# Substitutions in a nanobody against a DUF6922 protein

The target is a DUF6922 domain-containing protein from Bacteroidales: MTANECINTFSNHLFWDVHKEDIDIDRHSKYIIKRVLEYGVWNDWMVLRIYYGLPRIVEEVKKMRDLEPRALAYIASISNTPKEEFRCYTYQHSIPQHWNF

The starting nanobody, numbered sequentially rather than by an antibody scheme: QLQLVETGGGLVKPGGSLRLSCVVSGFLSFFSTQAWVRQAPGKELEWVSSIVEDIGKGYYEDSVKGRFTISTDNAKNTLYLQMSSLKPEDTAVYYCARSSRRRRKYDYWGQGTQVTVSS

The predicted pose of the binder on its target:
């Protein structure tokens, strides 16, 4: 699947704040991955997984500061990766631990 | 907690320039949409400009295109709006706003800064 084919296959509703022609699938992977995980339909996820592969998707998700909790849970589960390895999970729990005892 | 604070508003003559700043404190998403929205006296909120950080291209409402420039400084967690060739019609309270991770609408707003363009 070529870059142009992939971008044109994603649901149009994902990209409400930019023009689709301004998106470079290789340079803007974090934007696309977040949008598909948070707002995509199943076909969008399948296209994403075919183009980037699960290892790259997981690596990029680990670096995100912010991700919807259900999307995080999904990606952690299917990749068999502890949630603690994801920056967005640990950042949400940055409140001092003594507040939780 | 996420806080947005606008500065840089004021009184300026037509044809003048102002630079608005919006400092964001707390967590900053690399994928958040950041925007400037304005409200003139007695009018509804009007989207002015927006930028998606990862894409880096600014988008503008037609009446400000070519006169306003949106930009970010990620090192300072700051959103800017450079305004030039200001007109009386640009008089408004200007808000910076950010979209949350799960919504297409702006969930986080500053208190606004007044811009008045008058002789």
């Amino acid at each position: 699947m070529t870059a142009n084919e992939c971008i044109n296959t994603f649901s149009n509703h994902l990209f409400w704040d930019v023009h689709k022609e301004d998106i470079d699938i290789d340079r803007h992977s974090k934007y696309i991955i977040k949008r598909v995980l948070e707002y995509g339909v199943w076909n969008d996820w399948m296209v994403l997984r075919i183009y980037y592969g699960l290892p790259r998707i997981v690596e990029e998700v680990k670096k995100m500061r912010d991700l919807e909790p259900r999307a995080l849970a999904y990606i952690a589960s299917i990749s068999n990766t502890p949630k603690e390895e994801f920056r967005c999970y640990t950042y949400q729990h940055s409140i001092p631990q003594h507040w939780n005892f | 907690q996420l806080q947005l604070v606008e500065t840089g508003g004021g009184l300026v003559k037509p044809g003048g320039s102002l630079r608005l700043s919006c400092v964001v404190s707390g967590f900053l998403s690399f994928f958040s949409t950041q925007a400037w929205v304005r409200q003139a006296p007695g009018k509804e909120l009007e989207w002015v400009s927006s930028i998606v950080e990862d894409i880096g291209k600014g988008y503008y409402e037609d009446s400000v295109k070519g006169r306003f420039t949106i930009s970010t400084d990620n090192a300072k967690n700051t959103l800017y709006l450079q305004m030039s060739s200001l007109k009386p019609e640009d008089t408004a309270v200007y808000y910076c706003a950010r979209s949350s991770r799960r919504r297409r609408k702006y969930d986080y707003w500053g208190q606004g800064t007044q811009v008045t363009v008058s002789s």

Every structure and binding outcome here comes from prediction, not measurement.

## Design 1

Is giving the binder glutamate in place of Asp54 and threonine in place of Arg103 favourable for binding?

Result: Neutral in the prediction, so the starting nanobody remains the parent sequence. The longer glutamate keeps the contacts with target Tyr31 and reaches target His28 and Lys30, while position 103 loses its backbone hydrogen bond to target Tyr39. The effects may cancel.

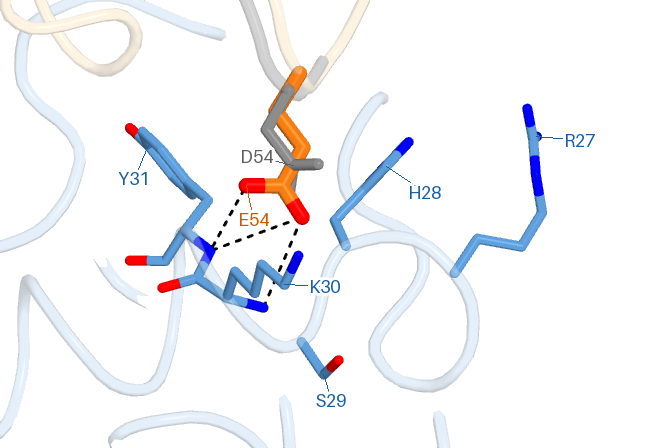
Glutamate (orange) in place of Asp54 (gray), with target residues Arg27 to Tyr31 (blue). Each close-up shows one of several predicted models, with close polar atoms joined by dashes; the text follows the consensus of the predictions, so the two can differ.

## Design 2

Do aspartate in place of Tyr59, alanine in place of Ser100 and phenylalanine in place of Arg101 impair binding?

Result: Yes, predicted binding is severely impaired. No reliable complex emerges to explain why. In the parent sequence, Tyr59 hydrogen-bonds to target His19 and Asp22, and Arg101 pairs with target Asp66, so losing either could matter.

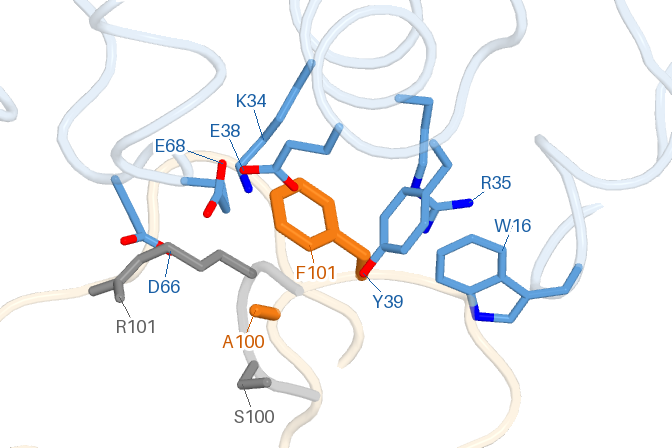
Phenylalanine in place of Arg101 and alanine in place of Ser100, overlaid on the parent's pose near target Tyr39 and Asp66.

## Design 3

With leucine in place of Phe31, glutamate in place of Asp54 and proline in place of Arg102, is binding tightened or loosened?

Result: Tightened, by the look of the model, and this becomes the parent sequence. Binder Leu31 still rests against target Tyr31 and Lys34, and Glu54 hydrogen-bonds to the target backbone from Ser29 to Tyr31. Binder Pro102 trades polar bonds with target Tyr39 and Glu68 for packing against target Trp16 and Tyr39. Proline often suits aromatic neighbours, but no substitution can be credited alone.

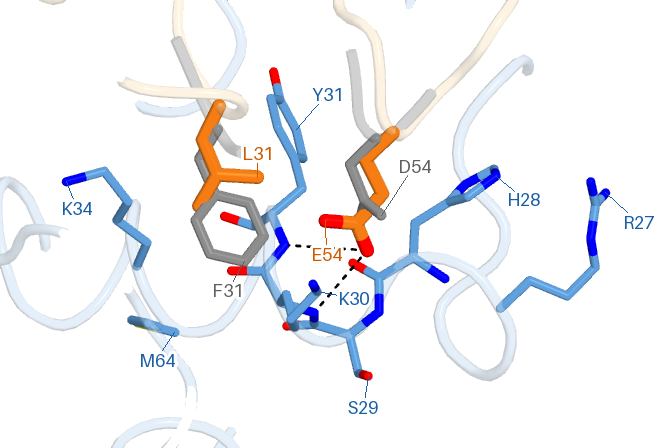
Glutamate in place of Asp54 and leucine in place of Phe31, near target Lys30, Tyr31 and Lys34.

## Design 4

Are methionine in place of Glu54 and histidine in place of Lys57 favourable changes?

Result: No, they are predicted to be unfavourable. Methionine gives up glutamate's hydrogen bonds to the target backbone, and histidine touches target Asp22 without lysine's salt bridge. Packing alone seems a poor replacement.

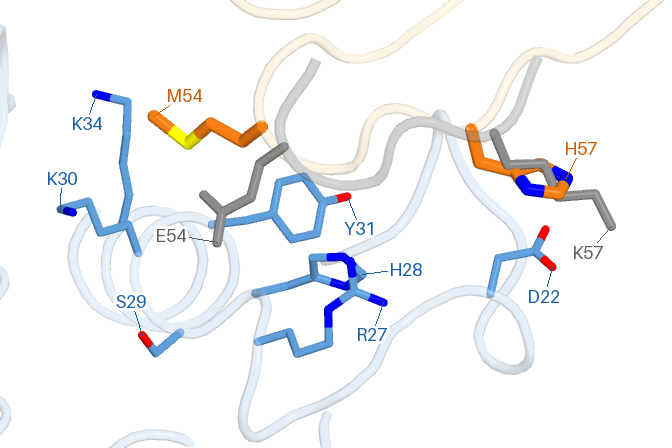
Methionine in place of Glu54 and histidine in place of Lys57, near target Asp22, Lys30 and Tyr31.

## Design 5

Do leucine in place of the binder's Ser29 and threonine in place of Arg104 impair binding?

Result: Yes, modelled binding is impaired. Leucine lacks serine's hydroxyl, and the hydrogen bond to target Asp66 disappears. That is the likelier cause, since position 104 has no lasting target contact before or after.

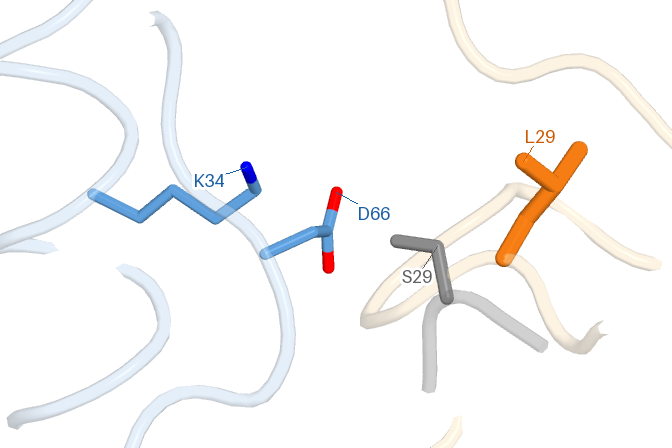
Leucine in place of binder Ser29, near target Lys34 and Asp66.

## Design 6

With isoleucine in place of Leu31 and leucine in place of Tyr59, is binding tightened or loosened?

Result: Loosened, according to the prediction. Leu59 still lies against target Val18 and His19 but loses tyrosine's hydrogen bonds to target Asp22 and the His19 backbone. Binder Ile31 exchanges target Lys34 for Lys30, which may also contribute.

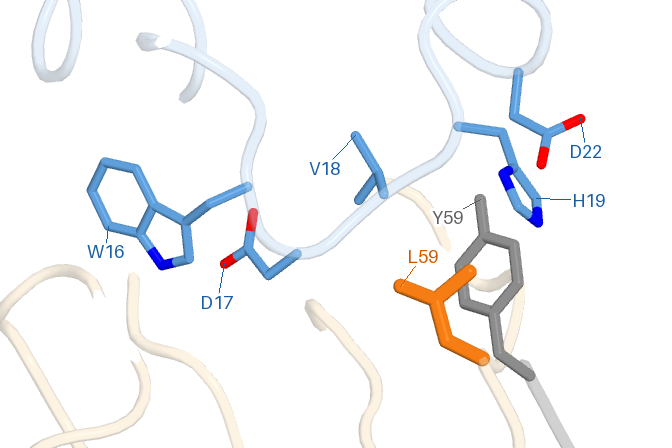
Leucine in place of Tyr59, near target Val18, His19 and Asp22.

## Design 7

Is tyrosine in place of Phe30 a favourable change?

Result: Neither favourable nor harmful in the model, and it is not kept. The ring moves from target Lys30 to Arg65, while binder Glu54 loses some contacts. Another aromatic residue appears tolerable here.

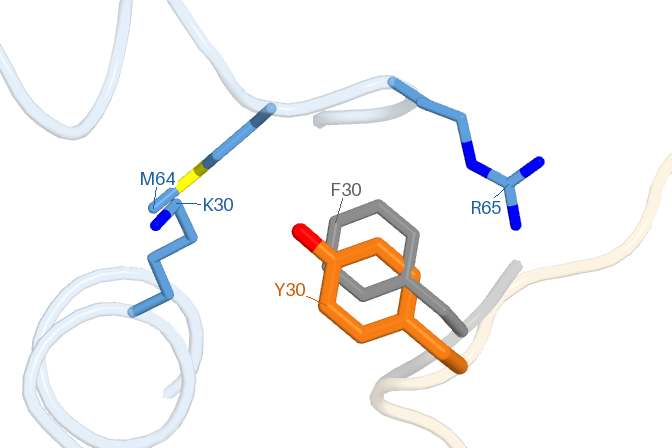
Tyrosine in place of Phe30, near target Lys30, Met64 and Arg65.

## Design 8

Do tryptophan in place of Tyr59, glycine in place of Ser100 and threonine in place of Pro102 impair binding?

Result: Yes, predicted binding suffers greatly. The binder cannot be placed with confidence, so any explanation is tentative. The substitutions remove tyrosine's hydroxyl and the proline ring that met target Trp16 and Tyr39, and may make the CDR3 loop floppier.

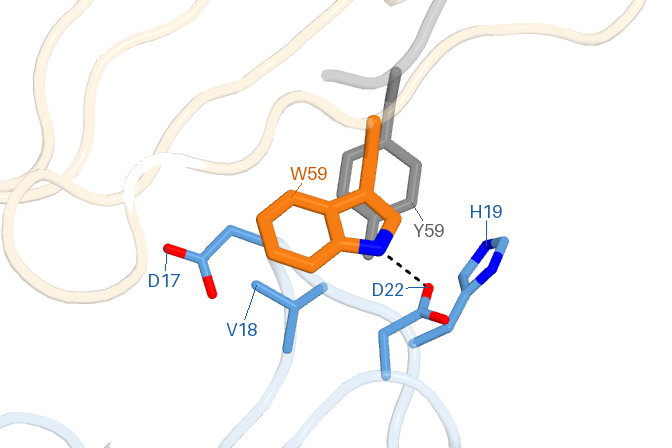
Tryptophan in place of Tyr59, with target Val18, His19 and Asp22.

## Design 9

With aspartate in place of Leu31 and tryptophan in place of Arg101, is binding tightened or loosened?

Result: Tightened, the model suggests, and both join the parent sequence. Where leucine only packed, Asp31 forms salt bridges with target Lys34 and Arg35, although the target's acidic Glu38 and Asp66 lie close. Binder Trp101 settles against target Tyr39, which arginine was only grazing. Either substitution could drive the gain, perhaps helped by new contacts between binder Phe30 and target Asp66.

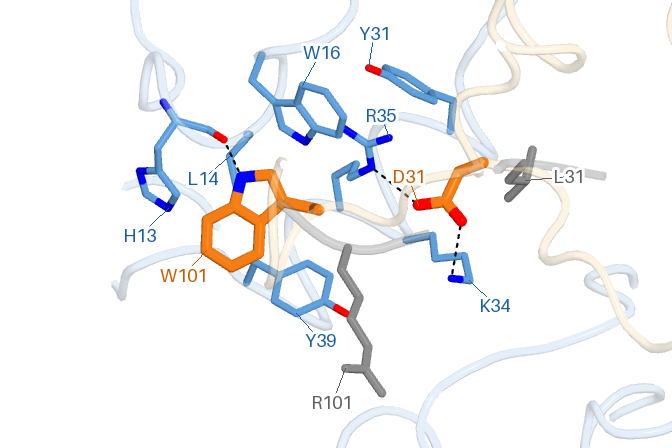
Aspartate in place of Leu31 and tryptophan in place of Arg101, near target Lys34, Arg35 and Tyr39.

## Design 10

Are glycine in place of Phe30, serine in place of Glu53 and isoleucine in place of Lys57 favourable?

Result: No, they are computed to be highly unfavourable. Glycine abandons the ring's packing against target Lys30, Lys34, Met64 and Asp66, and isoleucine cannot form a salt bridge with target Asp22. Position 53 had little contact to lose and probably matters less.

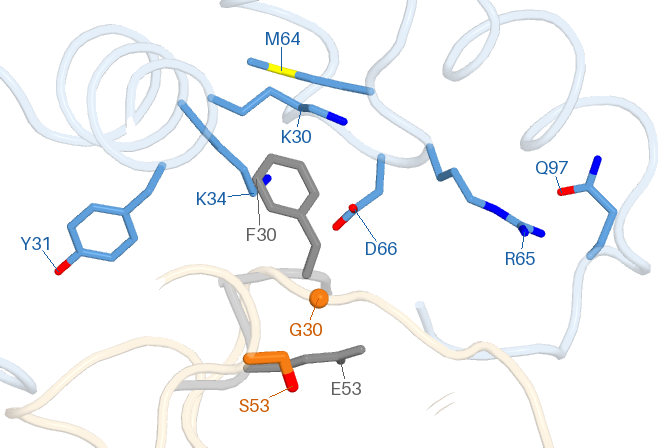
Glycine in place of Phe30 and serine in place of Glu53, near target Lys34, Met64, Arg65 and Asp66.

## Design 11

Do isoleucine in place of Lys57 and threonine in place of Arg104 impair binding?

Result: Yes, binding is expected to weaken. Neither residue at 104 holds a stable target contact, which points to the lost salt bridge with target Asp22. The drop is smaller than in design 10, hinting that binder Phe30 mattered there.

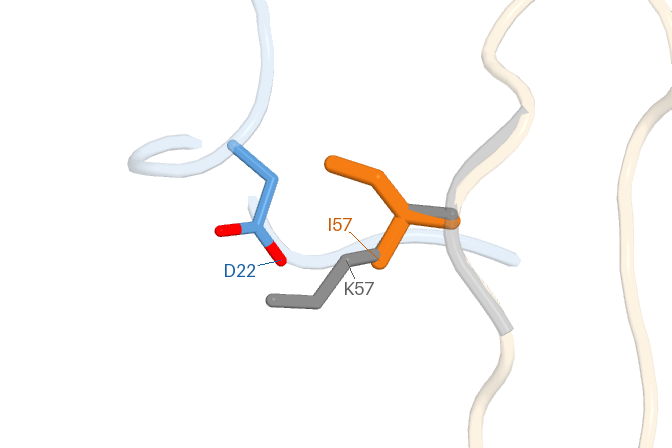
Isoleucine in place of Lys57, beside target Asp22.

## Design 12

With arginine in place of Lys57, phenylalanine in place of Ser100 and isoleucine in place of Pro102, is binding tightened or loosened?

Result: Much loosened, going by the prediction. Arginine preserves the salt bridge to target Asp22, but the binder shifts, losing proline's packing against target Tyr39 and Phe30's hold on target Asp66. Binder Phe100 merely brushes target Trp16, so the new CDR3 side chains may fit poorly.

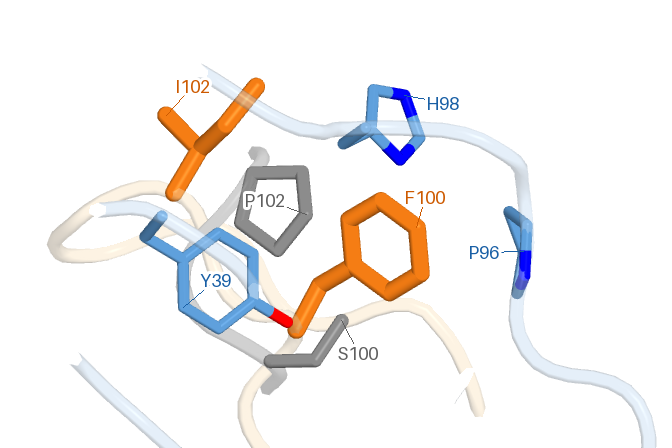
Phenylalanine in place of Ser100 and isoleucine in place of Pro102, near target Tyr39, Pro96 and His98.

## Design 13

Are leucine in place of Phe27 and leucine in place of Tyr59 favourable changes?

Result: No, the prediction is strongly unfavourable. As in design 6, Leu59 packs without tyrosine's hydrogen bonds. Position 27 also leaves target Asp66 and Ile95 for Tyr91, possibly adding to the cost.

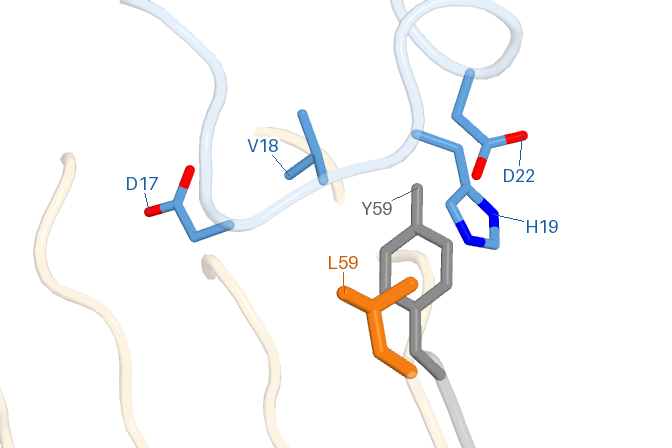
Leucine in place of Tyr59, near target Asp17, Val18, His19 and Asp22.

## Design 14

Do isoleucine in place of Phe30 and phenylalanine in place of Arg104 impair binding?

Result: Yes, computed binding falls sharply. Of the former ring's partners, Ile30 keeps only target Lys30, while binder Phe104 finds no consistent partner. A branched side chain apparently cannot cover the same surface as a flat ring.

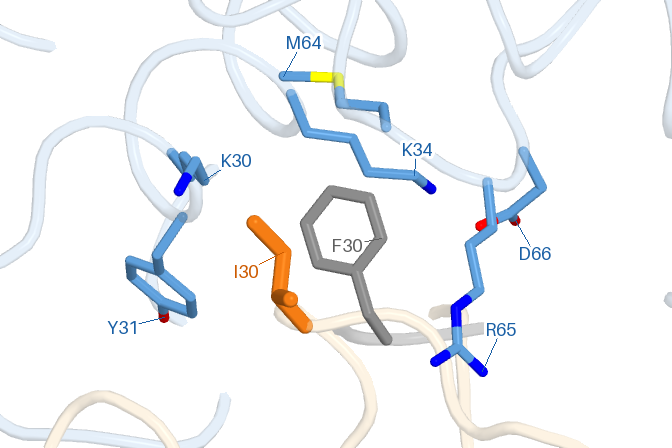
Isoleucine in place of Phe30, near target Lys30, Lys34, Met64 and Asp66.

## Design 15

With asparagine in place of Val52, is binding tightened or loosened?

Result: Tightened, as modelled, and Asn52 enters the parent sequence. Valine only packed against target Asp17, Val18 and Tyr31. Asparagine keeps the tyrosine contact and hydrogen-bonds to the aspartate. Giving that acid a polar partner plausibly outweighs the packing lost here and elsewhere.

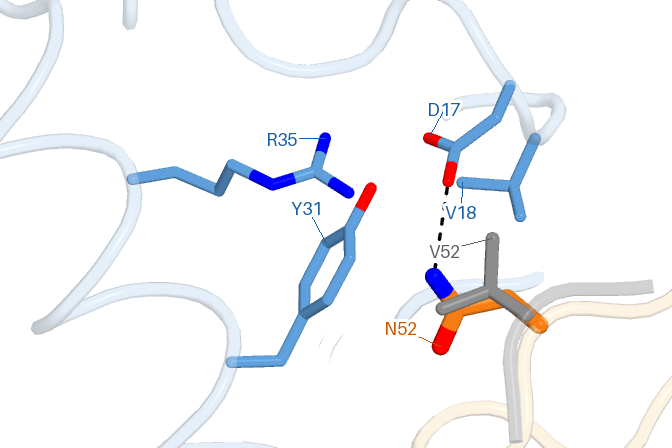
Asparagine in place of Val52, near target Asp17, Val18 and Tyr31.

## Design 16

Are leucine in place of Phe30 and aspartate in place of Glu54 favourable changes?

Result: No, they are predicted to be very unfavourable. Leu30 scarcely reaches target Lys34, the binder shifts, and neighbouring CDR1 residues let go of target Arg65 and Asp66. Binder Asp54 gains a salt bridge to target Lys30, so the missing ring is the likelier cause.

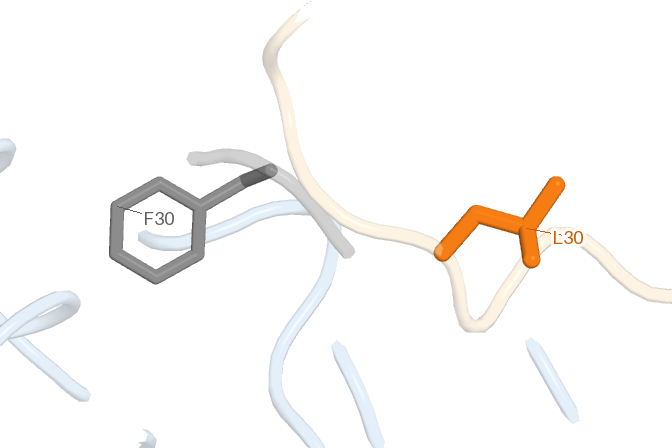
Leucine in place of Phe30, with the parent binder overlaid on the new pose.

## What the target wants

The best sequence is design 15, predicted to bind far better than the start: QLQLVETGGGLVKPGGSLRLSCVVSGFLSFDSTQAWVRQAPGKELEWVSSINEEIGKGYYEDSVKGRFTISTDNAKNTLYLQMSSLKPEDTAVYYCARSSWPRRKYDYWGQGTQVTVSS

It carries aspartate in place of Phe31, asparagine in place of Val52, glutamate in place of Asp54, tryptophan in place of Arg101 and proline in place of Arg102.

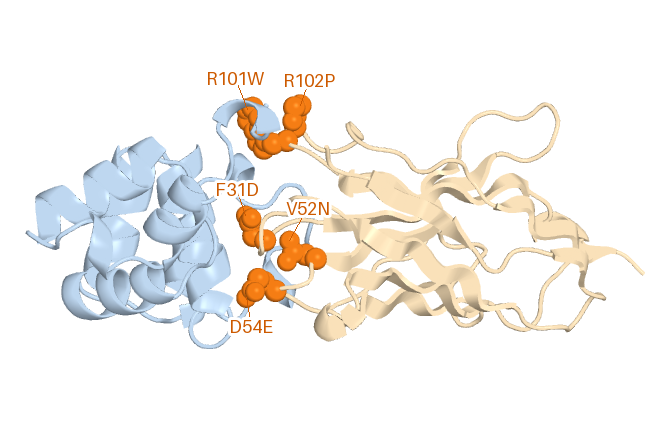
The final complex, with the target pale blue, the binder pale orange and the substituted side chains as orange spheres.

The predictions favour matched polar partners: binder Asp31 for target Lys34 and Arg35, binder Asn52 for target Asp17, and binder Ser29 for target Asp66. Target Asp22 appears to want a positive charge at 57 and tyrosine's hydrogen bonding at 59.

They also favour rings: an aromatic at 30 against target Lys30, Lys34 and Met64, and tryptophan at 101 against target Trp16 and Tyr39. Binder Pro102 ends without its earlier packing and may instead shape the loop. Of the gains, only Asn52's is isolated.

The changes to avoid, all inferred from combined substitutions, are removing the ring at 30, neutralising Lys57, replacing Tyr59, putting hydrophobic residues at 29 or 54, and altering Ser100 along with its neighbours.